# Changing a minibinder against a THEM5-like thioesterase

Our target was the acyl-coenzyme A thioesterase THEM5-like protein from Boreoeutheria.

Target sequence: MERLGFEYVIFHNDSEKKCVCLFQPGPLLEGLPGIIHGGALGTMIDTTFFTTAYNSANAVFTGTMTIKFKSPVTLGTVVWLEAQITGMEGRKVYLSCEAQSSDRTTTFAEASAIFFQMK

Starting binder: SEDQEELMLLLMVDDPEERRRRARRLRRRGVDVRAFARSVREAADLFERALRRGTRRPPARRGAPGFYYPVPVRLSPEILEDLER

Modelled complex:
Amino acid sequence: MERLGFEYVIFHNDSEKKCVCLFQPGPLLEGLPGIIHGGALGTMIDTTFFTTAYNSANAVFTGTMTIKFKSPVTLGTVVWLEAQITGMEGRKVYLSCEAQSSDRTTTFAEASAIFFQMK
Amino acid sequence: SEDQEELMLLLMVDDPEERRRRARRLRRRGVDVRAFARSVREAADLFERALRRGTRRPPARRGAPGFYYPVPVRLSPEILEDLER
């Protein structure tokens, strides 16, 4: 019963302007049999981007997000998401994210985003 | 660091025996697993308090330079109880 959905923790590194999110998808996130729905991974990528942008640059509005899905994620697999600020231009904050297996041998997705600072 | 990454991954180990085995290995290397678990619990408590008040997001936290620190999150309490023993 417990751990049916989004089980995750997020860690932030101030000096590197980077977050690591560890995500273990529960059964409610199933899309195809045994595989999580791509939207669930997308939700965690967005959450990781937001946490990075908010904590490092006071950026709270998602402008764009692009996700390349590279390999399916099976239920119960621990996903290591790493997001970081790659640049800033005016109020725009550029970020990248990579979602990988915990041993880093499989890349599940690569993503980029633009967030906007409040002021 | 390898120790910080191993600590983070510890939170996602479902099997209590494997979790305890990994925690023992970290402790033998001098890693303060209990302090780590307490910091994660503090972050989770901030999230829970924000939910009770109806706040959409808890305040951002700050950590020491060059170190990863937990941000407010939702996590099953059983994992933290094991690591704090």

All structures and binding effects here were computed rather than measured, so they may be mistaken.

## M to Q at 12, A to S at 60, Y to K at 69, I to E at 79

We began with four changes together. Binder M12 had rested against target V9, L22 and V78, and binder Y69 had hydrogen-bonded to target H12 and D14. Binder A60 and I79 had only grazed the surface.

The combination was predicted to be severely damaging. No reliable pose emerged, so we could only suspect the loss of the methionine and tyrosine contacts. The starting design remained the parent, the best design so far.

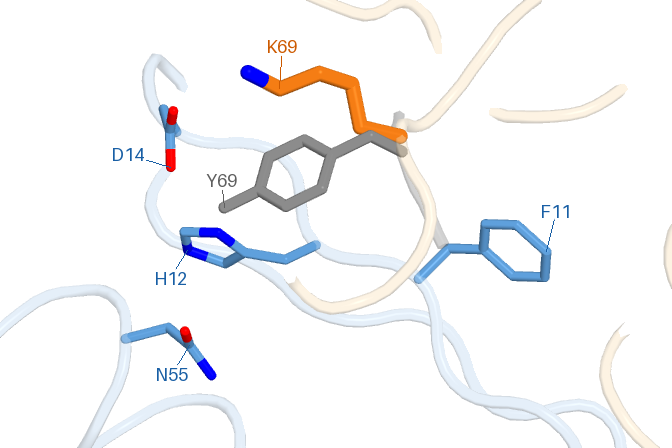
Y to K at position 69 beside target F11, H12, D14 and N55, with the old side chain gray, the new one orange and target residues blue. Dashes in these pictures mark polar contacts in a single prediction; a bond that most other predictions lack is treated as absent in the text.

## L to H at 9, R to F at 57, Y to H at 69, I to Y at 79

This variant replaced binder Y69 and I79 again, along with L9, which had touched target L22 and W80, and R57, which had touched target F50.

It was expected to reduce affinity, and its placement was uncertain. Histidine may have been too polar for the leucine's patch or too short to replace the tyrosine, but neither change was isolated.

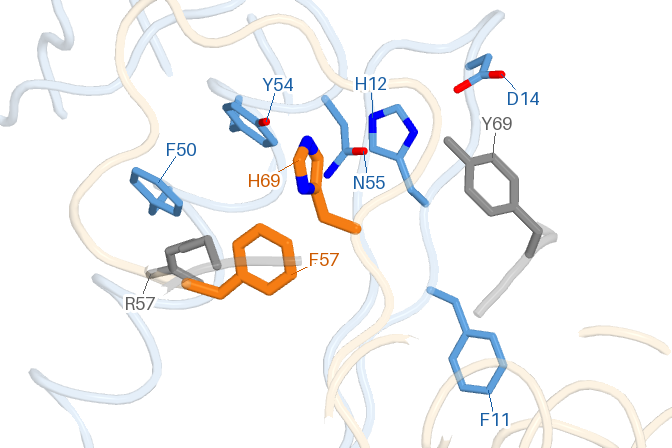
Y to H at position 69 and R to F at position 57, overlaid on the parent's pose near target H12, D14 and F50.

## P to L at position 72

Binder P72 sat in a strand running alongside the target, with no lasting contact of its own.

Leucine was expected to enhance affinity greatly. It packed against target Y8 and I10 and formed a backbone hydrogen bond with I10. Proline has no amide hydrogen and constrains the backbone, so replacing it probably let the strands pair better while adding hydrophobic contact. This variant became the parent.

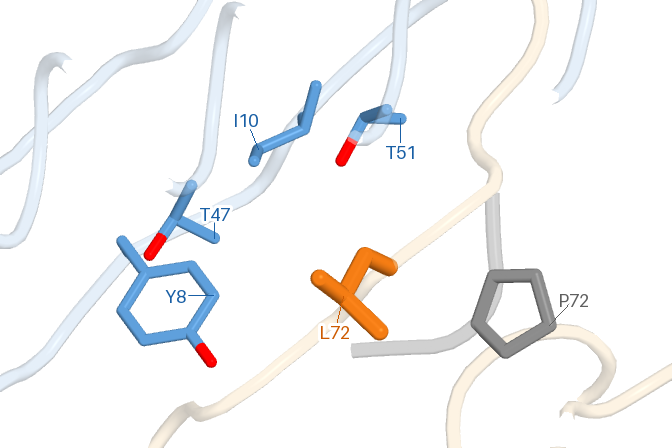
P to L at position 72, with target Y8, I10, T47 and T51.

## A to S at position 60

Next came binder A60 by itself, a loop residue that had brushed target Y54 and N55.

The change was predicted to be harmless. Serine brushed the same pair, its hydroxyl apparently finding no steady partner, while binder R57 slipped off target F50. The parent stayed.

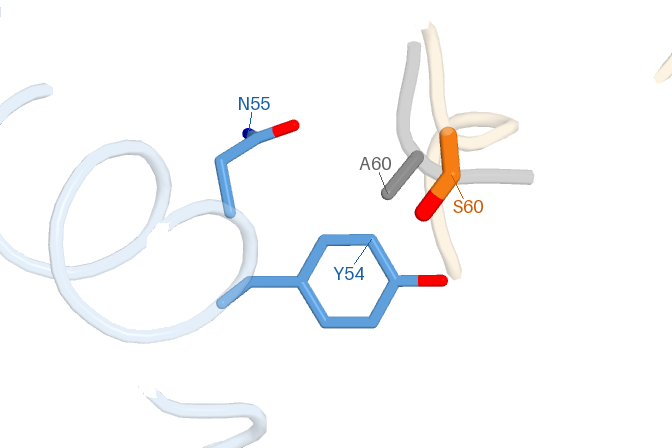
A to S at position 60, near target Y54 and N55.

## P to A at position 59

Its neighbor, binder P59, had made only glancing contact with target Y54.

Alanine was predicted to be tolerated, without gain. It held no steady contact, and binder G63 and G66 lost backbone hydrogen bonds to target D14 and S15, suggesting that those bonds contributed little.

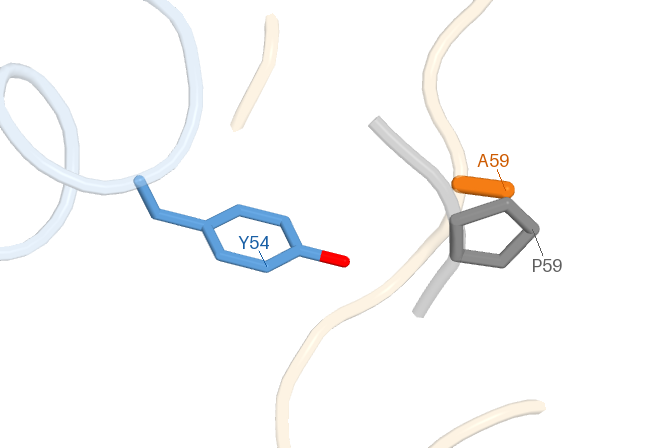
P to A at position 59, beside target Y54.

## M to L at 8, L to M at 11, F to L at 36, F to L at 67

Binder helix residues M8, L11 and F36 had all gathered around target F11. Binder F67, in a loop, had skimmed target H12, N13 and D14.

Together, these changes were predicted to be very harmful. Binder L8 no longer reached target L22, and binder M11 kept target V9 but lost F11, though binder L36 still touched that ring. Every replacement was hydrophobic, so shape probably mattered, but no single change could be blamed.

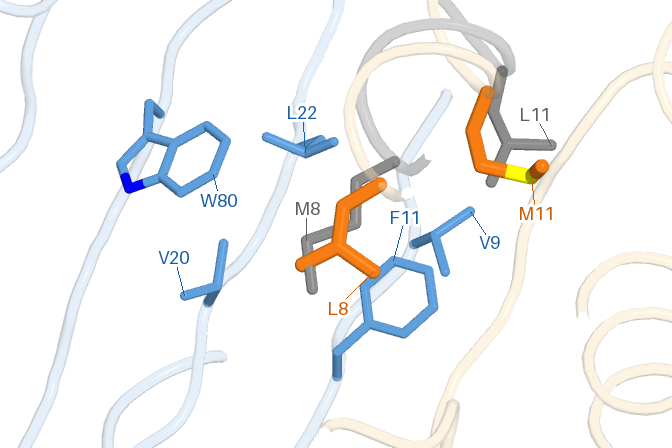
M to L at position 8 and L to M at position 11, with target V9, F11, V20 and L22.

## M to P at position 12

In this parent, M12 on the binder's first helix lay against target L22, Q24 and V78.

Proline was expected to reduce affinity sharply, and no dependable pose was found. It likely disturbed the helix while removing a long side chain from a mostly hydrophobic patch.

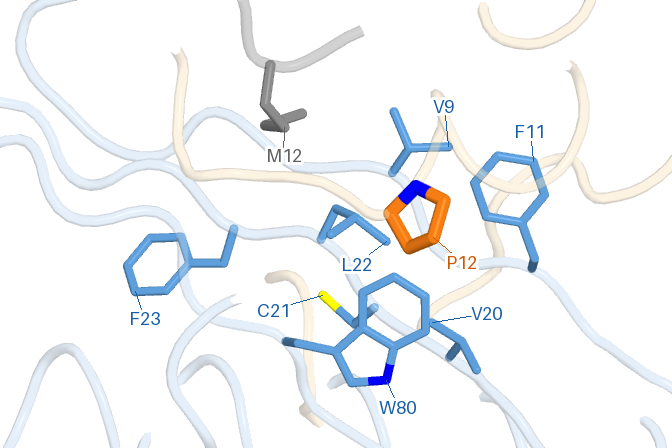
M to P at position 12, overlaid on the parent's pose near target V9, L22 and F23.

## L to I at position 72

Back on the strand, binder L72 had contacted target Y8 and I10.

The prediction for isoleucine was essentially unchanged affinity. It preserved both contacts and the backbone bond to target I10, so the location of the side chain's branch seemed unimportant. Leucine was retained.

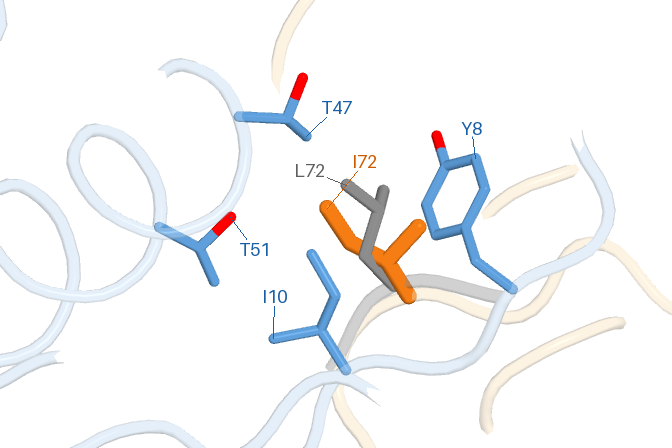
L to I at position 72, with target Y8, I10, T47 and T51.

## M to I at 12, R to E at 57, V to N at 71, R to L at 74

Binder V71 and R74 had paired their backbones with target I10 and Y8, respectively, and packed against them. Binder M12 had covered the patch around target L22, and binder R57 had met target F50.

This variant was predicted to be highly damaging, with no trustworthy pose to explain why. Asparagine is polar and favors strands less than valine does, which offered one possible cause among the four changes.

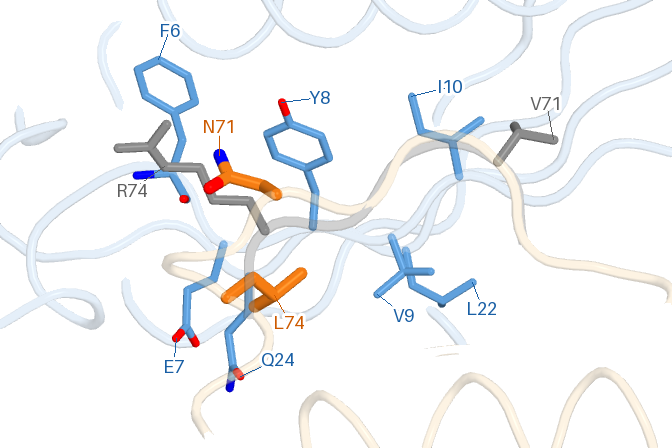
V to N at position 71 and R to L at position 74, overlaid on the parent's pose near target Y8, V9 and I10.

## P to Q at position 58

The backbone of binder P58, in the loop, had hydrogen-bonded to target Y54.

Glutamine was predicted to be harmless but was not carried forward. It only grazed target Y54 and N55, and binder R57 again left target F50. This stretch appeared to bear little load.

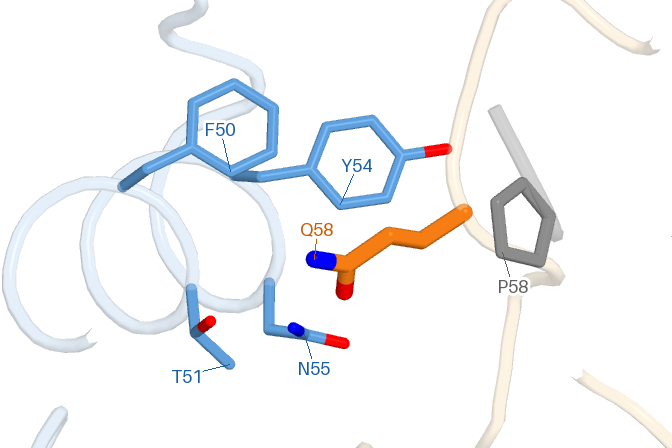
P to Q at position 58, near target F50, Y54 and N55.

## L to F at position 72

Here an aromatic ring replaced the binder leucine lying against target Y8 and I10.

The ring was predicted to be tolerated, and the parent stood. It traded target Y8 for T51 while keeping the packing and backbone bond with I10. Leucine, isoleucine and phenylalanine all shared those I10 contacts, which probably counted for more than their exact shapes.

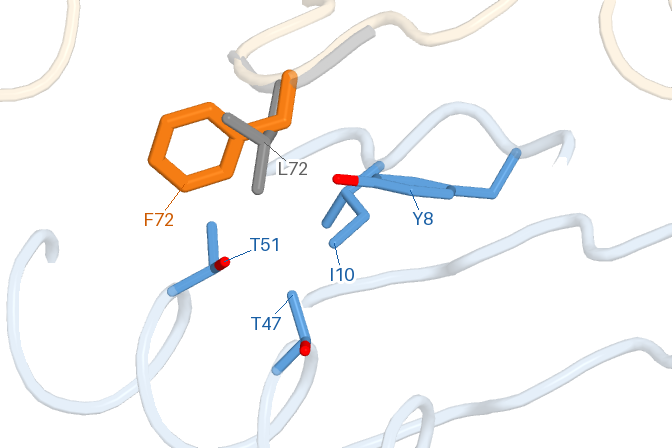
L to F at position 72, with target Y8, I10, T47 and T51.

## S to H at position 76

Just beyond the strand, binder S76 had hydrogen-bonded to target E7 through both backbone and side chain.

Histidine was expected to leave affinity about the same and was not kept. It retained the backbone bond and leaned against target R3, perhaps offsetting the lost hydroxyl bond.

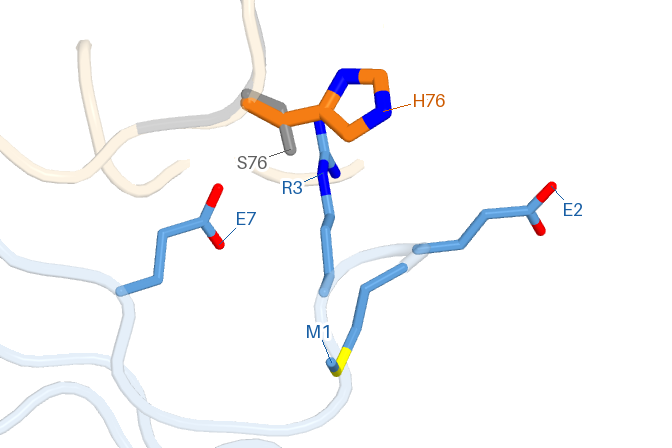
S to H at position 76, near target E2, R3 and E7.

## D to R at position 14

Binder D14, in the loop after the first helix, had formed a salt bridge with target R3 and a hydrogen bond with target Q24.

Reversing the charge was predicted to be advantageous. Arginine formed a salt bridge with target E7, packed against R3 and Q24, and hydrogen-bonded to the Q24 backbone. Binder M12 also gained contacts with target F23 and Q24. These gains apparently outweighed repulsion from target R3, and this variant became the parent.

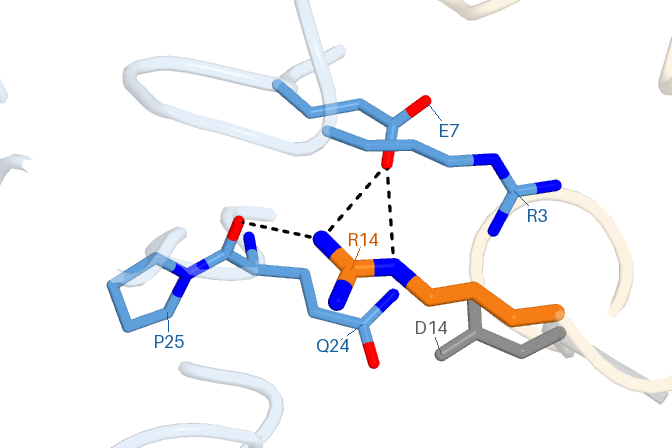
D to R at position 14, with target R3, E7, Q24 and P25.

## L to I at position 75

Binder L75 had nestled against target E7 and V9, just past the strand's end.

Isoleucine was predicted to be harmless, plausibly because a similarly sized hydrophobic group kept both contacts. The binder's loop gained contacts with target Y54 and N55, while others to E7, Y8 and Q24 dropped away. The parent was unchanged.

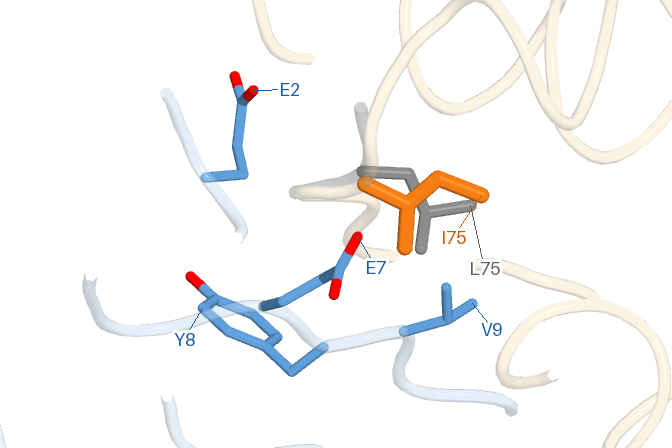
L to I at position 75, beside target E7, Y8 and V9.

## S to P at position 76

We returned to binder S76 and its hydrogen bonds to target E7.

Proline was predicted to be tolerated, though it did not displace the parent. Packing against target R3 and E7 replaced the hydrogen bonds. A loop presumably accommodated the ring more readily than the helix or paired strand had.

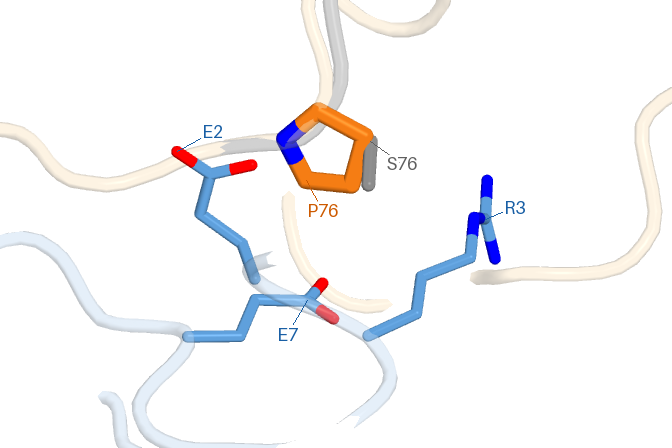
S to P at position 76, near target E2, R3 and E7.

## F to M at position 47

F47, on the binder's third helix, had no persistent contact with the target.

Methionine was expected to have little effect on affinity. It also stayed clear of the target, the likely reason, and the parent remained.

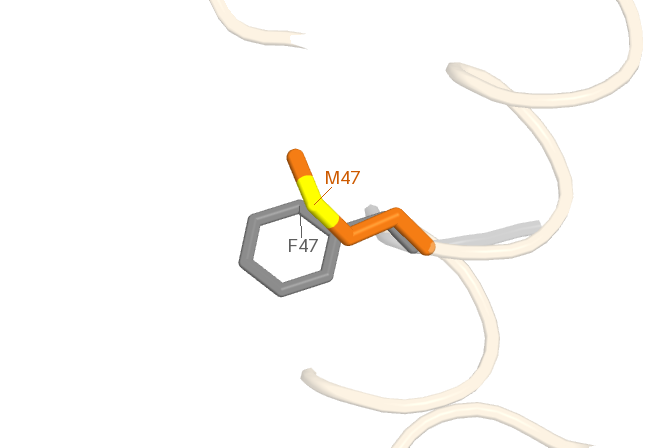
F to M at position 47, with no target residue near enough to draw.

## F to M at 47, F to E at 67, L to I at 75, S to P at 76

This variant combined the previous three changes with F to E at position 67. Binder F67 had skimmed target H12 and N13, binder L75 and S76 had both met target E7, and binder F47 had stood apart.

The set was predicted to be helpful and became the parent. Binder I75 and P76 packed as they had separately, and E67 still only skimmed the surface. Elsewhere, binder R62 gained a salt bridge with target D14, and binder V40 touched target F11. Glutamate may have repositioned the loop, but it was never tried alone, and the other changes could have acted jointly.

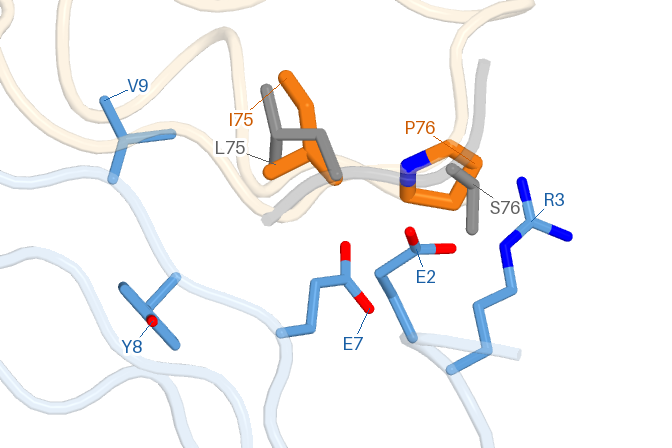
L to I at position 75 and S to P at position 76, with target R3, E7 and V9.

## I to H at position 75

The new parent's I75 lay against target E7 and V9.

Histidine was predicted to be harmful. It touched the same residues, so those contacts did not explain the result, although binder L9 lost target L22 elsewhere. A polar ring may have suited target V9 less well than leucine or isoleucine did.

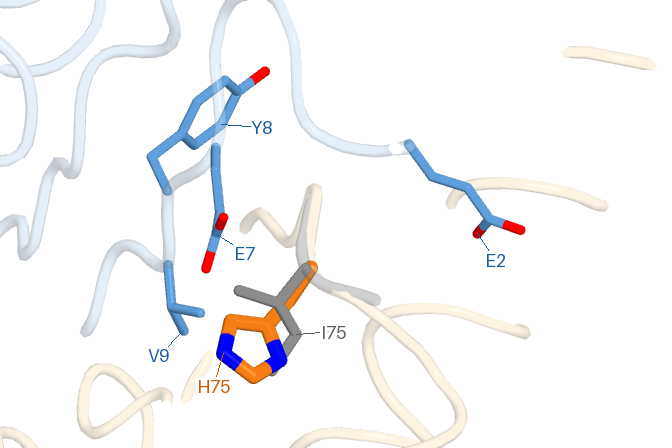
I to H at position 75, beside target E7, Y8 and V9.

## R to K at 14, P to M at 58, I to L at 75, E to I at 78

Binder R14 and E78 had formed salt bridges with target E7 and R3, respectively. Binder P58 had touched target Y54, and binder I75 had touched target E7 and V9.

These changes were expected to reduce affinity. Both salt bridges vanished, leaving binder K14 against only target Q24. Binder L75 kept just target V9, and binder M58 scarcely reached target Y54. The lost charge pairs were a plausible cause, though neither was isolated.

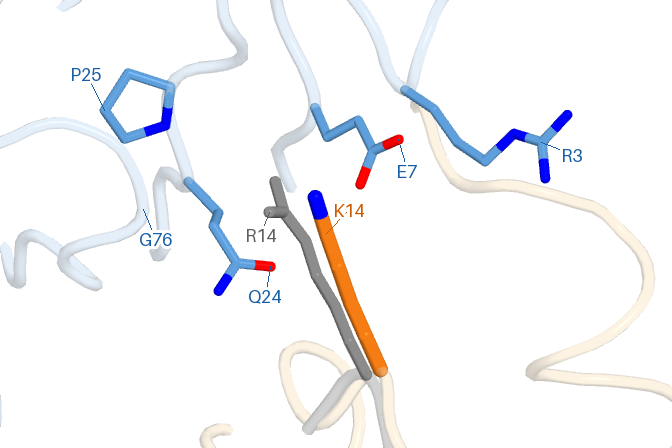
R to K at position 14, with target R3, E7 and Q24.

## The changes carried forward

The best design overall carried D to R at position 14, F to M at 47, F to E at 67, P to L at 72, L to I at 75 and S to P at 76. Together they were expected to enhance affinity greatly over the start.

Final binder: SEDQEELMLLLMVRDPEERRRRARRLRRRGVDVRAFARSVREAADLMERALRRGTRRPPARRGAPGEYYPVLVRIPPEILEDLER

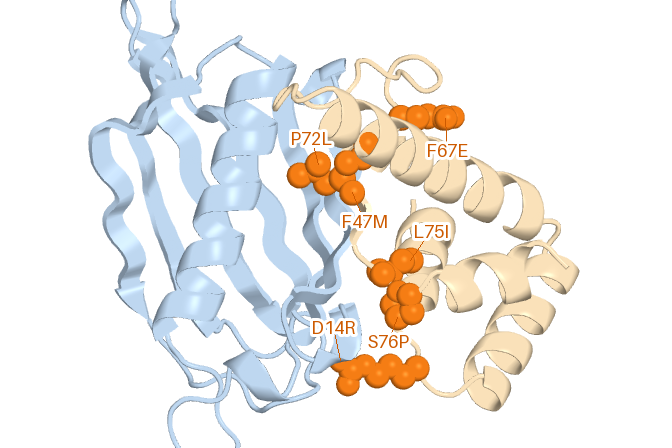
The final complex, with the target pale blue, the binder pale orange and side chains that differ from the start as orange spheres.

So what did this target want? The predictions favored a binder strand, positions 69 to 74, paired with target Y8, I10 and H12. Position 72 did well with leucine, isoleucine or phenylalanine. Binder Y69, V71 and R74 looked worth preserving, though they were changed only in groups.

The predictions also favored closely fitting hydrophobic side chains at binder positions 8, 9, 11, 12 and 36, covering target V9, F11, L22 and W80. Near target E7, they preferred arginine at binder position 14 and an aliphatic residue at 75, with binder E78 facing target R3. Binder positions 47, 58 to 60 and 76 accepted the single changes tried.

They argued against proline at binder positions 12 and 72, histidine at 75, and reshaping several residues around target F11 at once, however conservative each change looked.